# Antibody swaps against a Streptomyces carrier domain

The binder covers a largely helical surface of a carrier domain-containing protein from Streptomyces, where exposed hydrophobic side chains lie among arginines and acidic loops. It is an antibody Fv with a heavy chain (HC) and a light chain (LC).

Target sequence: MHTKQLTDTIIAFWERATGEDGLTPEDNFFDLGGDSLTAATILALVQREYGLEAELSLIFDNPTVEEFVESLDEKLTTAPHQGADV

Starting antibody: VH: EVQLVESGGGLVQPGRSLRLSCTASGFTLSNYLISWVRQAPGKGLEWVAEIIGIDDVSHTEYAESVKGRFTISRDDSKSIVYLQMNSLRTEDTALYYCTRFPHPPRTGRGKELDGTGVWGKGTTVTVSS VL: DIQMTQSPSSVSASVGDRVTITCRASQSVYSFLNWYQQKPGKAPKLLIYAASNLQSGVPSRFSGSGSGTDFTLTISSLQPEDFASYFCQQDSSLTVTFGGGTKVEME

Here is the predicted structure of the unmutated complex.
Amino acid sequence: MHTKQLTDTIIAFWERATGEDGLTPEDNFFDLGGDSLTAATILALVQREYGLEAELSLIFDNPTVEEFVESLDEKLTTAPHQGADV
Amino acid sequence: EVQLVESGGGLVQPGRSLRLSCTASGFTLSNYLISWVRQAPGKGLEWVAEIIGIDDVSHTEYAESVKGRFTISRDDSKSIVYLQMNSLRTEDTALYYCTRFPHPPRTGRGKELDGTGVWGKGTTVTVSS
Amino acid sequence: DIQMTQSPSSVSASVGDRVTITCRASQSVYSFLNWYQQKPGKAPKLLIYAASNLQSGVPSRFSGSGSGTDFTLTISSLQPEDFASYFCQQDSSLTVTFGGGTKVEME
């Protein structure tokens, strides 16, 4: 479990998708103007990096960076996953 | 002006293939989700496929009714989204729209993306013996 | 896929009537629900986005409400140009779905 590394990576994905910089773990997806396009962008980046497929609801139900990271980390540690290496 | 223009429709026999094109102008395809939606004569709207591109990676989704037969792709240098339709069936007969669905304006600290929805006029595909 | 159940499938109404159309999702779509108007031979036209936001240029007699699974489009006083078909559409998931449509026709 590399929560700091995961958090830094997810912040970078959120910054790319939202056009923001300087995001922190407390930032909220909806306060940043996030919508289904933003969410789809973030999840496509997550799929590329970690090989995980997730529904947009993962972001909508866990709308802060830290909530999303916690939820994502849980899925990565409980799912059988092979070959995600970019 | 943001526009989407479909082309490539026509009359084809069942089992044949056809490629539709959706030409985008007034915006770049990067970071936008582009969809194909079809409407059979006298029927409702049916989503067919979507694509979003992120750097060198594309994400695609398909309706179950077309999965394995249709392929969505894009060429950013030409600003075109394609729908390759293989193994066409009579139930694929429809007016095919290219669309960018709307999303609310951003209210955060960042630079806003244009959130307006756009529909093309459609291109007709008729699959008949 | 998220199923969108739209009702009624048709309604006969007169100019000046209040018309209410409902859309019910099989699971929460949050507020990611759009409403479209479509006239014969034309592309759909956006009326309402994100459940309740009126699209620029759309008359104020159109309004949307709801969140989660239950949504409503209301036309407060039907005008002659409002006889058309209306569709809801969710984009809260990676697969998009439309309601079956409601045809509003002259009584």

Numbering is sequential along each chain shown, and residues without an HC or LC label belong to the target. All structures here are predicted, and the binding outcomes are computed from them, not measured.

At the start, HC I52 and HC H103 rest on L37, HC I54 lies against T41, A44 and L45, and HC D55 forms salt bridges with R16 and R48. LC Y30 and LC F32 meet F60, while LC L94 touches L56. Each mutant is made from and compared with the incumbent, the best design so far.

## 1. HC R109K

Q: What happens when lysine replaces this CDR-H3 arginine?

A: HC R109K is predicted to be harmless, ranking about level, and the incumbent stays. The arginine has no stable target contact, and the lysine only grazes G19 and E20. Keeping the charge at such a loosely engaged position probably changes little.

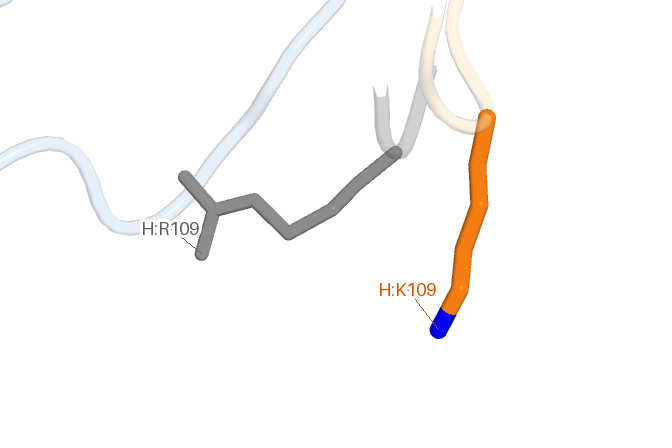
HC R109K, with the old binder laid onto the new pose, shows the old side chain in gray and the new in orange; target residues, blue in close-ups, are too distant to draw. These views use one predicted model apiece and draw its polar contacts as dashes; a bond that most other predictions lack is treated as absent in the text.

## 2. HC G110I and LC L94D

Q: How do isoleucine in CDR-H3 and aspartate in CDR-L3 fare together?

A: HC G110I with LC L94D comes out far behind in the prediction. Beforehand, HC G110 skims G19 and LC L94 rests on L56; the mutant cannot be placed reliably. Aspartate may be unwelcome near E53 and E55, or the loop may need glycine's flexibility.

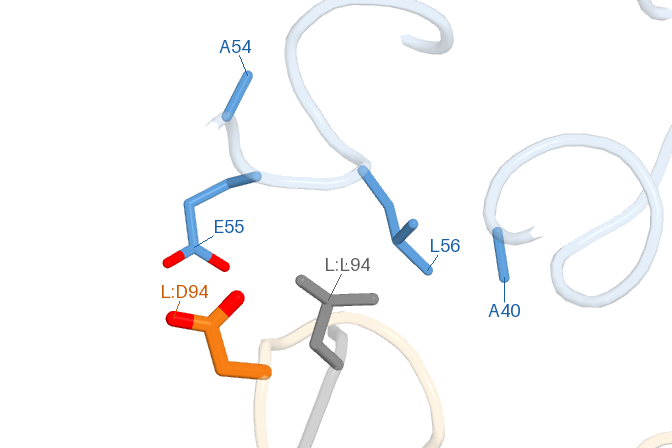
LC L94D, laid onto the earlier design's pose, is shown with A40, A54, E55 and L56.

## 3. LC L94R

Q: What does a positive charge do at that CDR-L3 position?

A: With LC L94R, predicted affinity rises, and this mutant becomes the incumbent. Where leucine touched L56, arginine lies along E55, makes a backbone hydrogen bond with it, and hydrogen-bonds to the A54 backbone. HC H59 also gains contact with A44. A long, positive hydrogen-bond donor seems to suit this acidic loop.

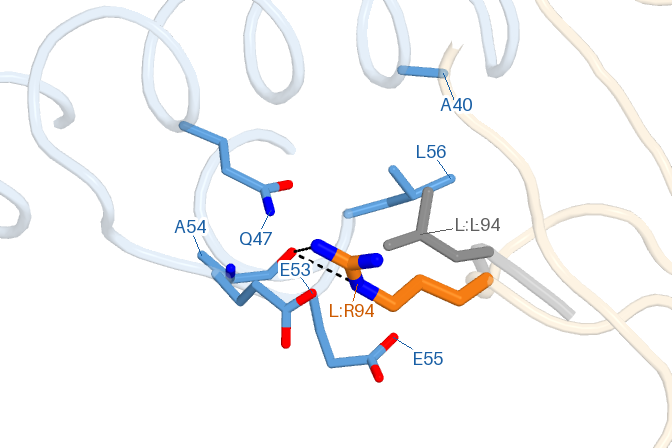
LC L94R is shown among A40, Q47, E53, A54, E55 and L56.

## 4. HC H103L, HC R106M and LC S93W

Q: What follows when three polar side chains turn hydrophobic?

A: HC H103L, HC R106M and LC S93W together rank far worse. In the incumbent, HC H103 hydrogen-bonds to D35 and touches L37, HC R106 bonds to T38 and the A17 backbone, and LC S93 brushes E55 and L56. No dependable pose emerges for the mutant. Lost side-chain hydrogen bonds or tryptophan's bulk could be responsible.

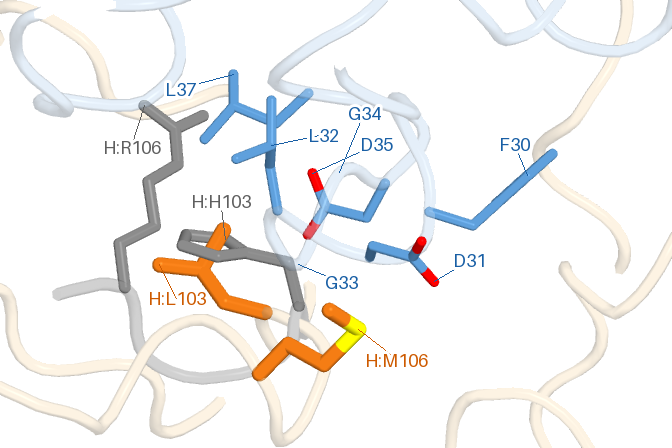
HC R106M and HC H103L, laid onto the earlier design's pose, appear with F30 through D35 and L37.

## 5. HC I52L and HC L113R

Q: How does the helix around L37 receive a leucine and an arginine?

A: HC I52L with HC L113R is predicted to be helpful, and both swaps are carried forward. In CDR-H2, faint contact with L37 and T41 gives way to packing against A40. In CDR-H3, arginine grazes L37, as leucine did, and also T38. HC L33 gains contact with L37, while hydrogen bonds from HC R106 to T38 and LC R94 to E55 disappear. Closer hydrophobic packing may outweigh those losses, though neither swap is tested alone.

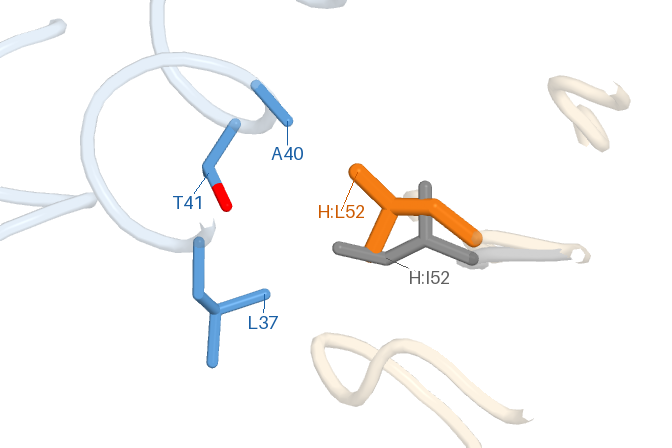
HC I52L is shown with L37, A40 and T41.

## 6. HC D55S, HC R106Y and HC K111D

Q: What comes of removing two charges and reversing a third?

A: Under HC D55S, HC R106Y and HC K111D, predicted affinity falls sharply. HC D55 had paired with R16 and R48, whereas HC R106 only skimmed G33 and HC K111 had no lasting contact. The mutant's placement is uncertain. Losing the salt bridges is a plausible cause, but the other swaps may contribute.

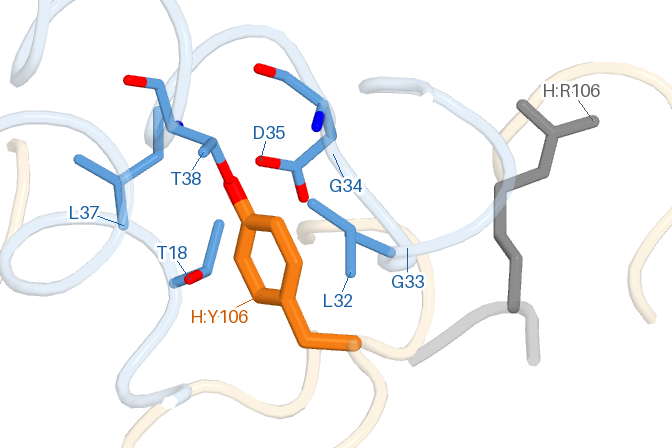
HC R106Y, laid onto the earlier design's pose, appears with T18, L32 through D35, L37 and T38.

## 7. HC H59M, HC G110W and LC S92F

Q: What is the effect of adding hydrophobic residues across three loops?

A: HC H59M, HC G110W and LC S92F are predicted to be very harmful together. Before the swaps, HC H59 sits against A44, HC G110 has no regular partner, and LC S92 lightly touches L56 and F60. Large rings in place of small residues might crowd the loops, but without a reliable pose the contacts cannot say.

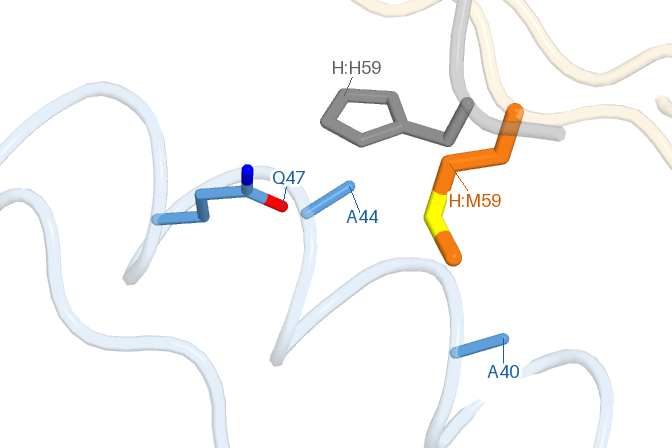
HC H59M is shown with A40, A44 and Q47.

## 8. HC R109D and LC F32Y

Q: How does a charge reversal combine with an added ring hydroxyl?

A: HC R109D with LC F32Y ranks far worse. In CDR-L1, LC F32 lies against F30, D35 and F60; tyrosine keeps D35 and F60 but loses F30. The HC swap trades a slight touch on E20 for one on G19, and HC L52 picks up T41. The hydroxyl may fit the aromatic patch poorly, and aspartate may be repelled by the acidic loop nearby.

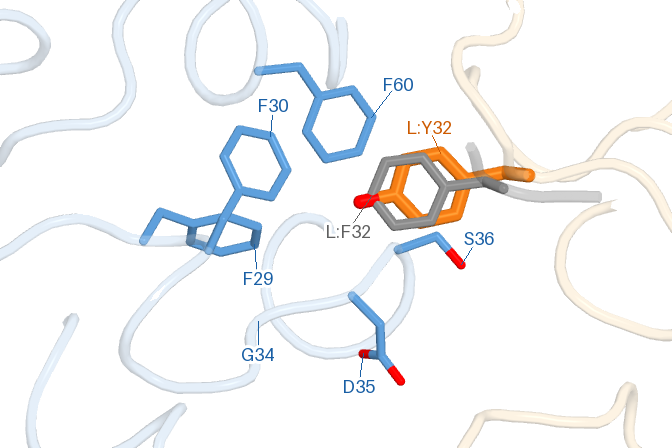
LC F32Y is shown among F29, F30, G34, D35, S36 and F60.

## 9. HC H103D

Q: What happens when this CDR-H3 histidine becomes an acid?

A: HC H103D comes out behind in the prediction. Contact with L37 survives, but the hydrogen bond and packing with D35 are gone. A negative charge so close to D35 is probably repelled.

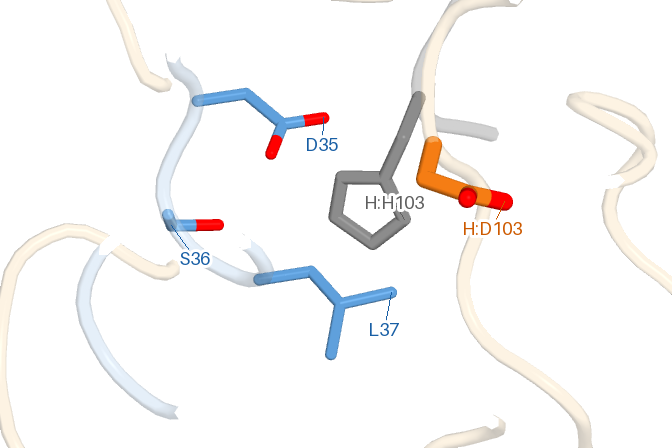
HC H103D is shown with D35, S36 and L37.

## 10. HC R113N

Q: How does a shorter, neutral side chain compare at this CDR-H3 position?

A: With HC R113N, predicted affinity falls. Arginine only brushes L37 and T38, and asparagine makes no consistent contact. Such faint contacts explain little, although positive charge may help at a distance on this acidic target.

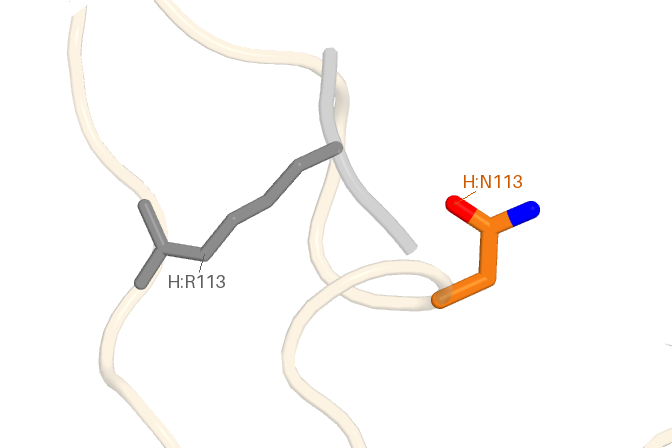
HC R113N is shown with the old binder laid onto the new pose and no target residue near enough to draw.

## 11. HC G110R and LC R94S

Q: What if CDR-H3 gains an arginine while CDR-L3 gives one up?

A: HC G110R with LC R94S ranks worse. Unlike the unengaged glycine, HC R110 lies across G19, E20 and D21 and forms a salt bridge with D21. LC S94 loses the bond to the A54 backbone and merely grazes E55. The new contacts apparently fail to repay that loss or the cost of replacing a flexible glycine.

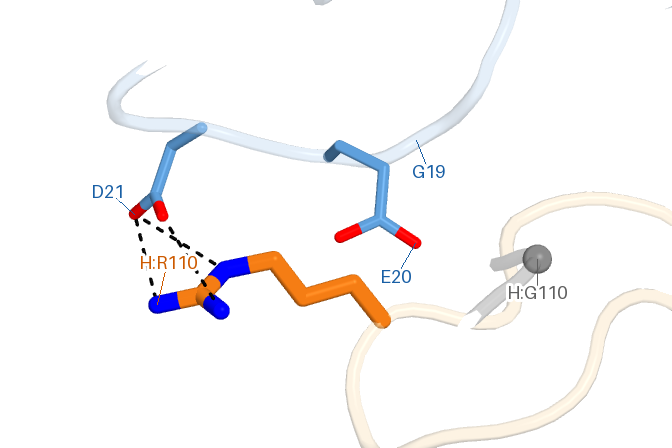
HC G110R, with the old binder laid onto the new pose, appears with G19, E20 and D21.

## 12. LC F32L

Q: Can leucine stand in for phenylalanine in CDR-L1?

A: LC F32L is predicted to be very harmful. Like tyrosine, leucine keeps D35 and F60 but loses F30. Elsewhere, the R48 salt bridge passes from HC D55 to HC D56, and HC H59 leaves A44. This lone swap suggests that hydrophobicity is not enough and that the patch favors phenylalanine's size and flat shape.

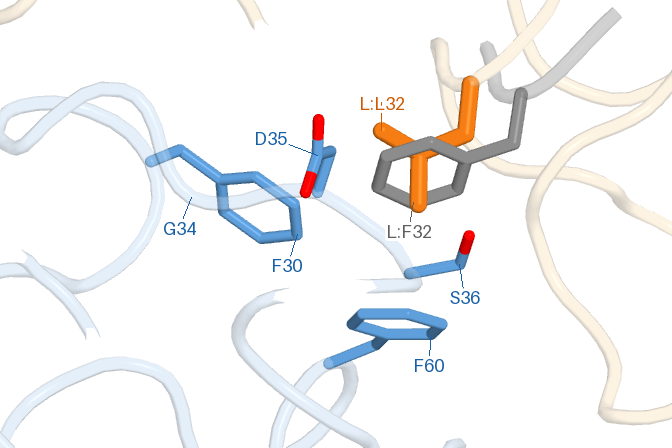
LC F32L is shown among F30, G34, D35, S36 and F60.

## 13. HC Y32L, HC L52V and HC I54R

Q: What do two smaller side chains and a CDR-H2 arginine do?

A: HC Y32L, HC L52V and HC I54R come out far behind in the prediction. HC position 32 holds no steady contact either way. HC V52 meets L37 instead of A40, and HC R54 only skims L37 and T41, where isoleucine rested on T41.

The pose shifts: CDR-H3 gains a salt bridge with E20 and backbone bonds with D31, but HC D55 loses R16 and R48, and HC H59 loses A44. Disturbing the fit of CDR-H2 probably costs more than CDR-H3 recovers.

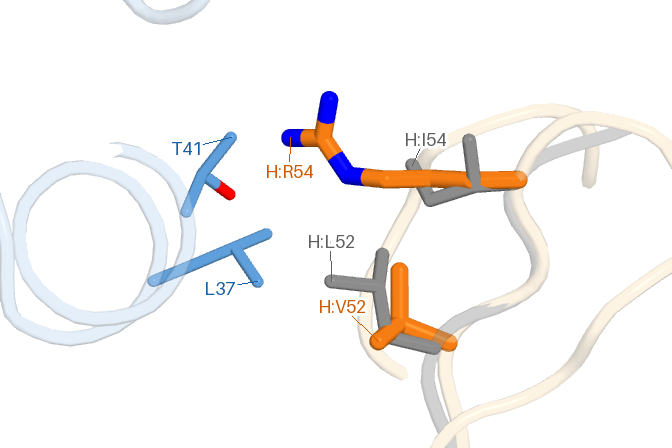
HC I54R and HC L52V, with the old binder laid onto the new pose, appear with L37 and T41.

## 14. HC H103A, HC P104Y and LC D91Q

Q: What comes of changing the residues around D35 and S36?

A: HC H103A, HC P104Y and LC D91Q come out ahead in the prediction, giving a new incumbent. HC A103 keeps L37 but gives up D35. Where proline had no stable contact, HC Y104 covers G33, G34 and D35 and makes a backbone hydrogen bond to D35. LC Q91 retains the backbone bond to S36, with packing replacing aspartate's other hydrogen bond.

LC S93 and LC R94 gain hydrogen bonds to E55, while HC L33 loses its packing against L37. Tyrosine may suit the exposed glycine-rich loop, and removing an acid may ease repulsion, but the credit belongs to the set.

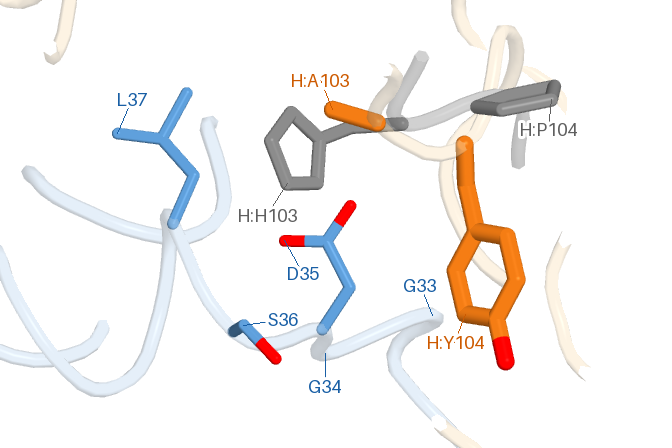
HC H103A and HC P104Y are shown with G33 through L37.

## 15. HC L33W and HC D55W

Q: How do tryptophans fare in CDR-H1 and CDR-H2?

A: With HC L33W and HC D55W, predicted affinity falls steeply. HC W33 presses on S36, L37 and A40, where leucine only grazed L37 and A40. HC W55 lies against R16 but forfeits the salt bridges with R16 and R48, although HC D56 picks up R48. The added packing probably cannot replace that charge pairing, or the rings may be too bulky.

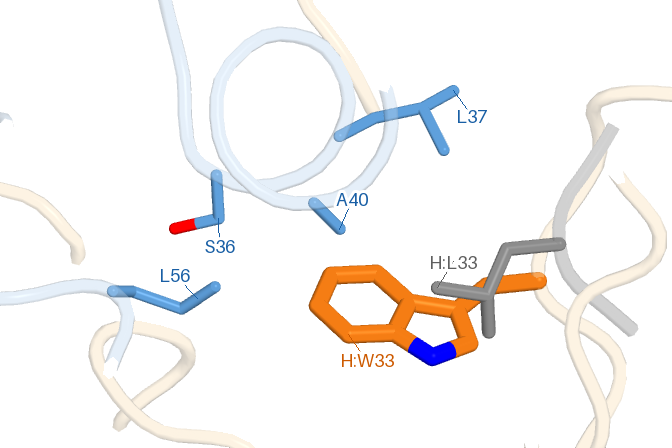
HC L33W is shown with S36, L37, A40 and L56.

## The final design and what the predictions favor

Mutant 14 is the overall best, ranking far better than the start, with a confidently predicted interface. It carries HC I52L, HC H103A, HC P104Y, HC L113R, LC D91Q and LC L94R.

Final antibody: VH: EVQLVESGGGLVQPGRSLRLSCTASGFTLSNYLISWVRQAPGKGLEWVAEILGIDDVSHTEYAESVKGRFTISRDDSKSIVYLQMNSLRTEDTALYYCTRFPAYPRTGRGKERDGTGVWGKGTTVTVSS VL: DIQMTQSPSSVSASVGDRVTITCRASQSVYSFLNWYQQKPGKAPKLLIYAASNLQSGVPSRFSGSGSGTDFTLTISSLQPEDFASYFCQQQSSRTVTFGGGTKVEME

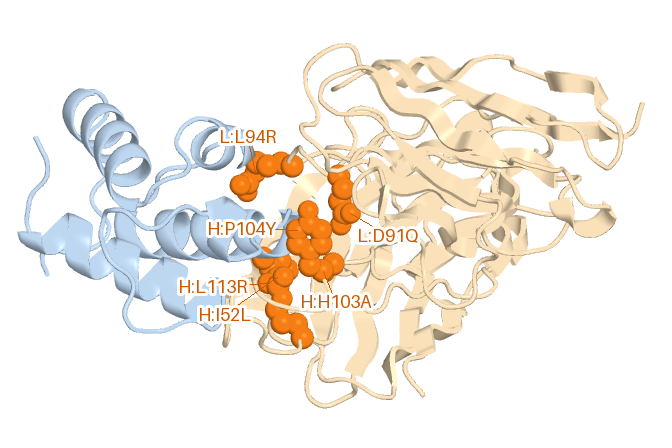
The whole final complex shows the target in pale blue, the binder in pale orange, and side chains that differ from the start as orange spheres.

On the LC, the predictions favor phenylalanine at position 32, against F30, D35 and F60, and arginine at position 94, along E53 to L56. Single swaps support both, as they do HC R113, which finally bonds to the G33 backbone.

Combined swaps give less direct support to aliphatic residues at HC 52 and HC 54 against the helix, an acid at HC 55 facing R16 and R48, and histidine at HC 59 beside A44. Around G33 to L37, the favored set is small HC A103, aromatic HC Y104 and neutral LC Q91.

The predictions argue against an acid at HC 103, replacing LC F32, and combinations that sacrifice the HC D55 salt bridges, even when new contacts appear elsewhere.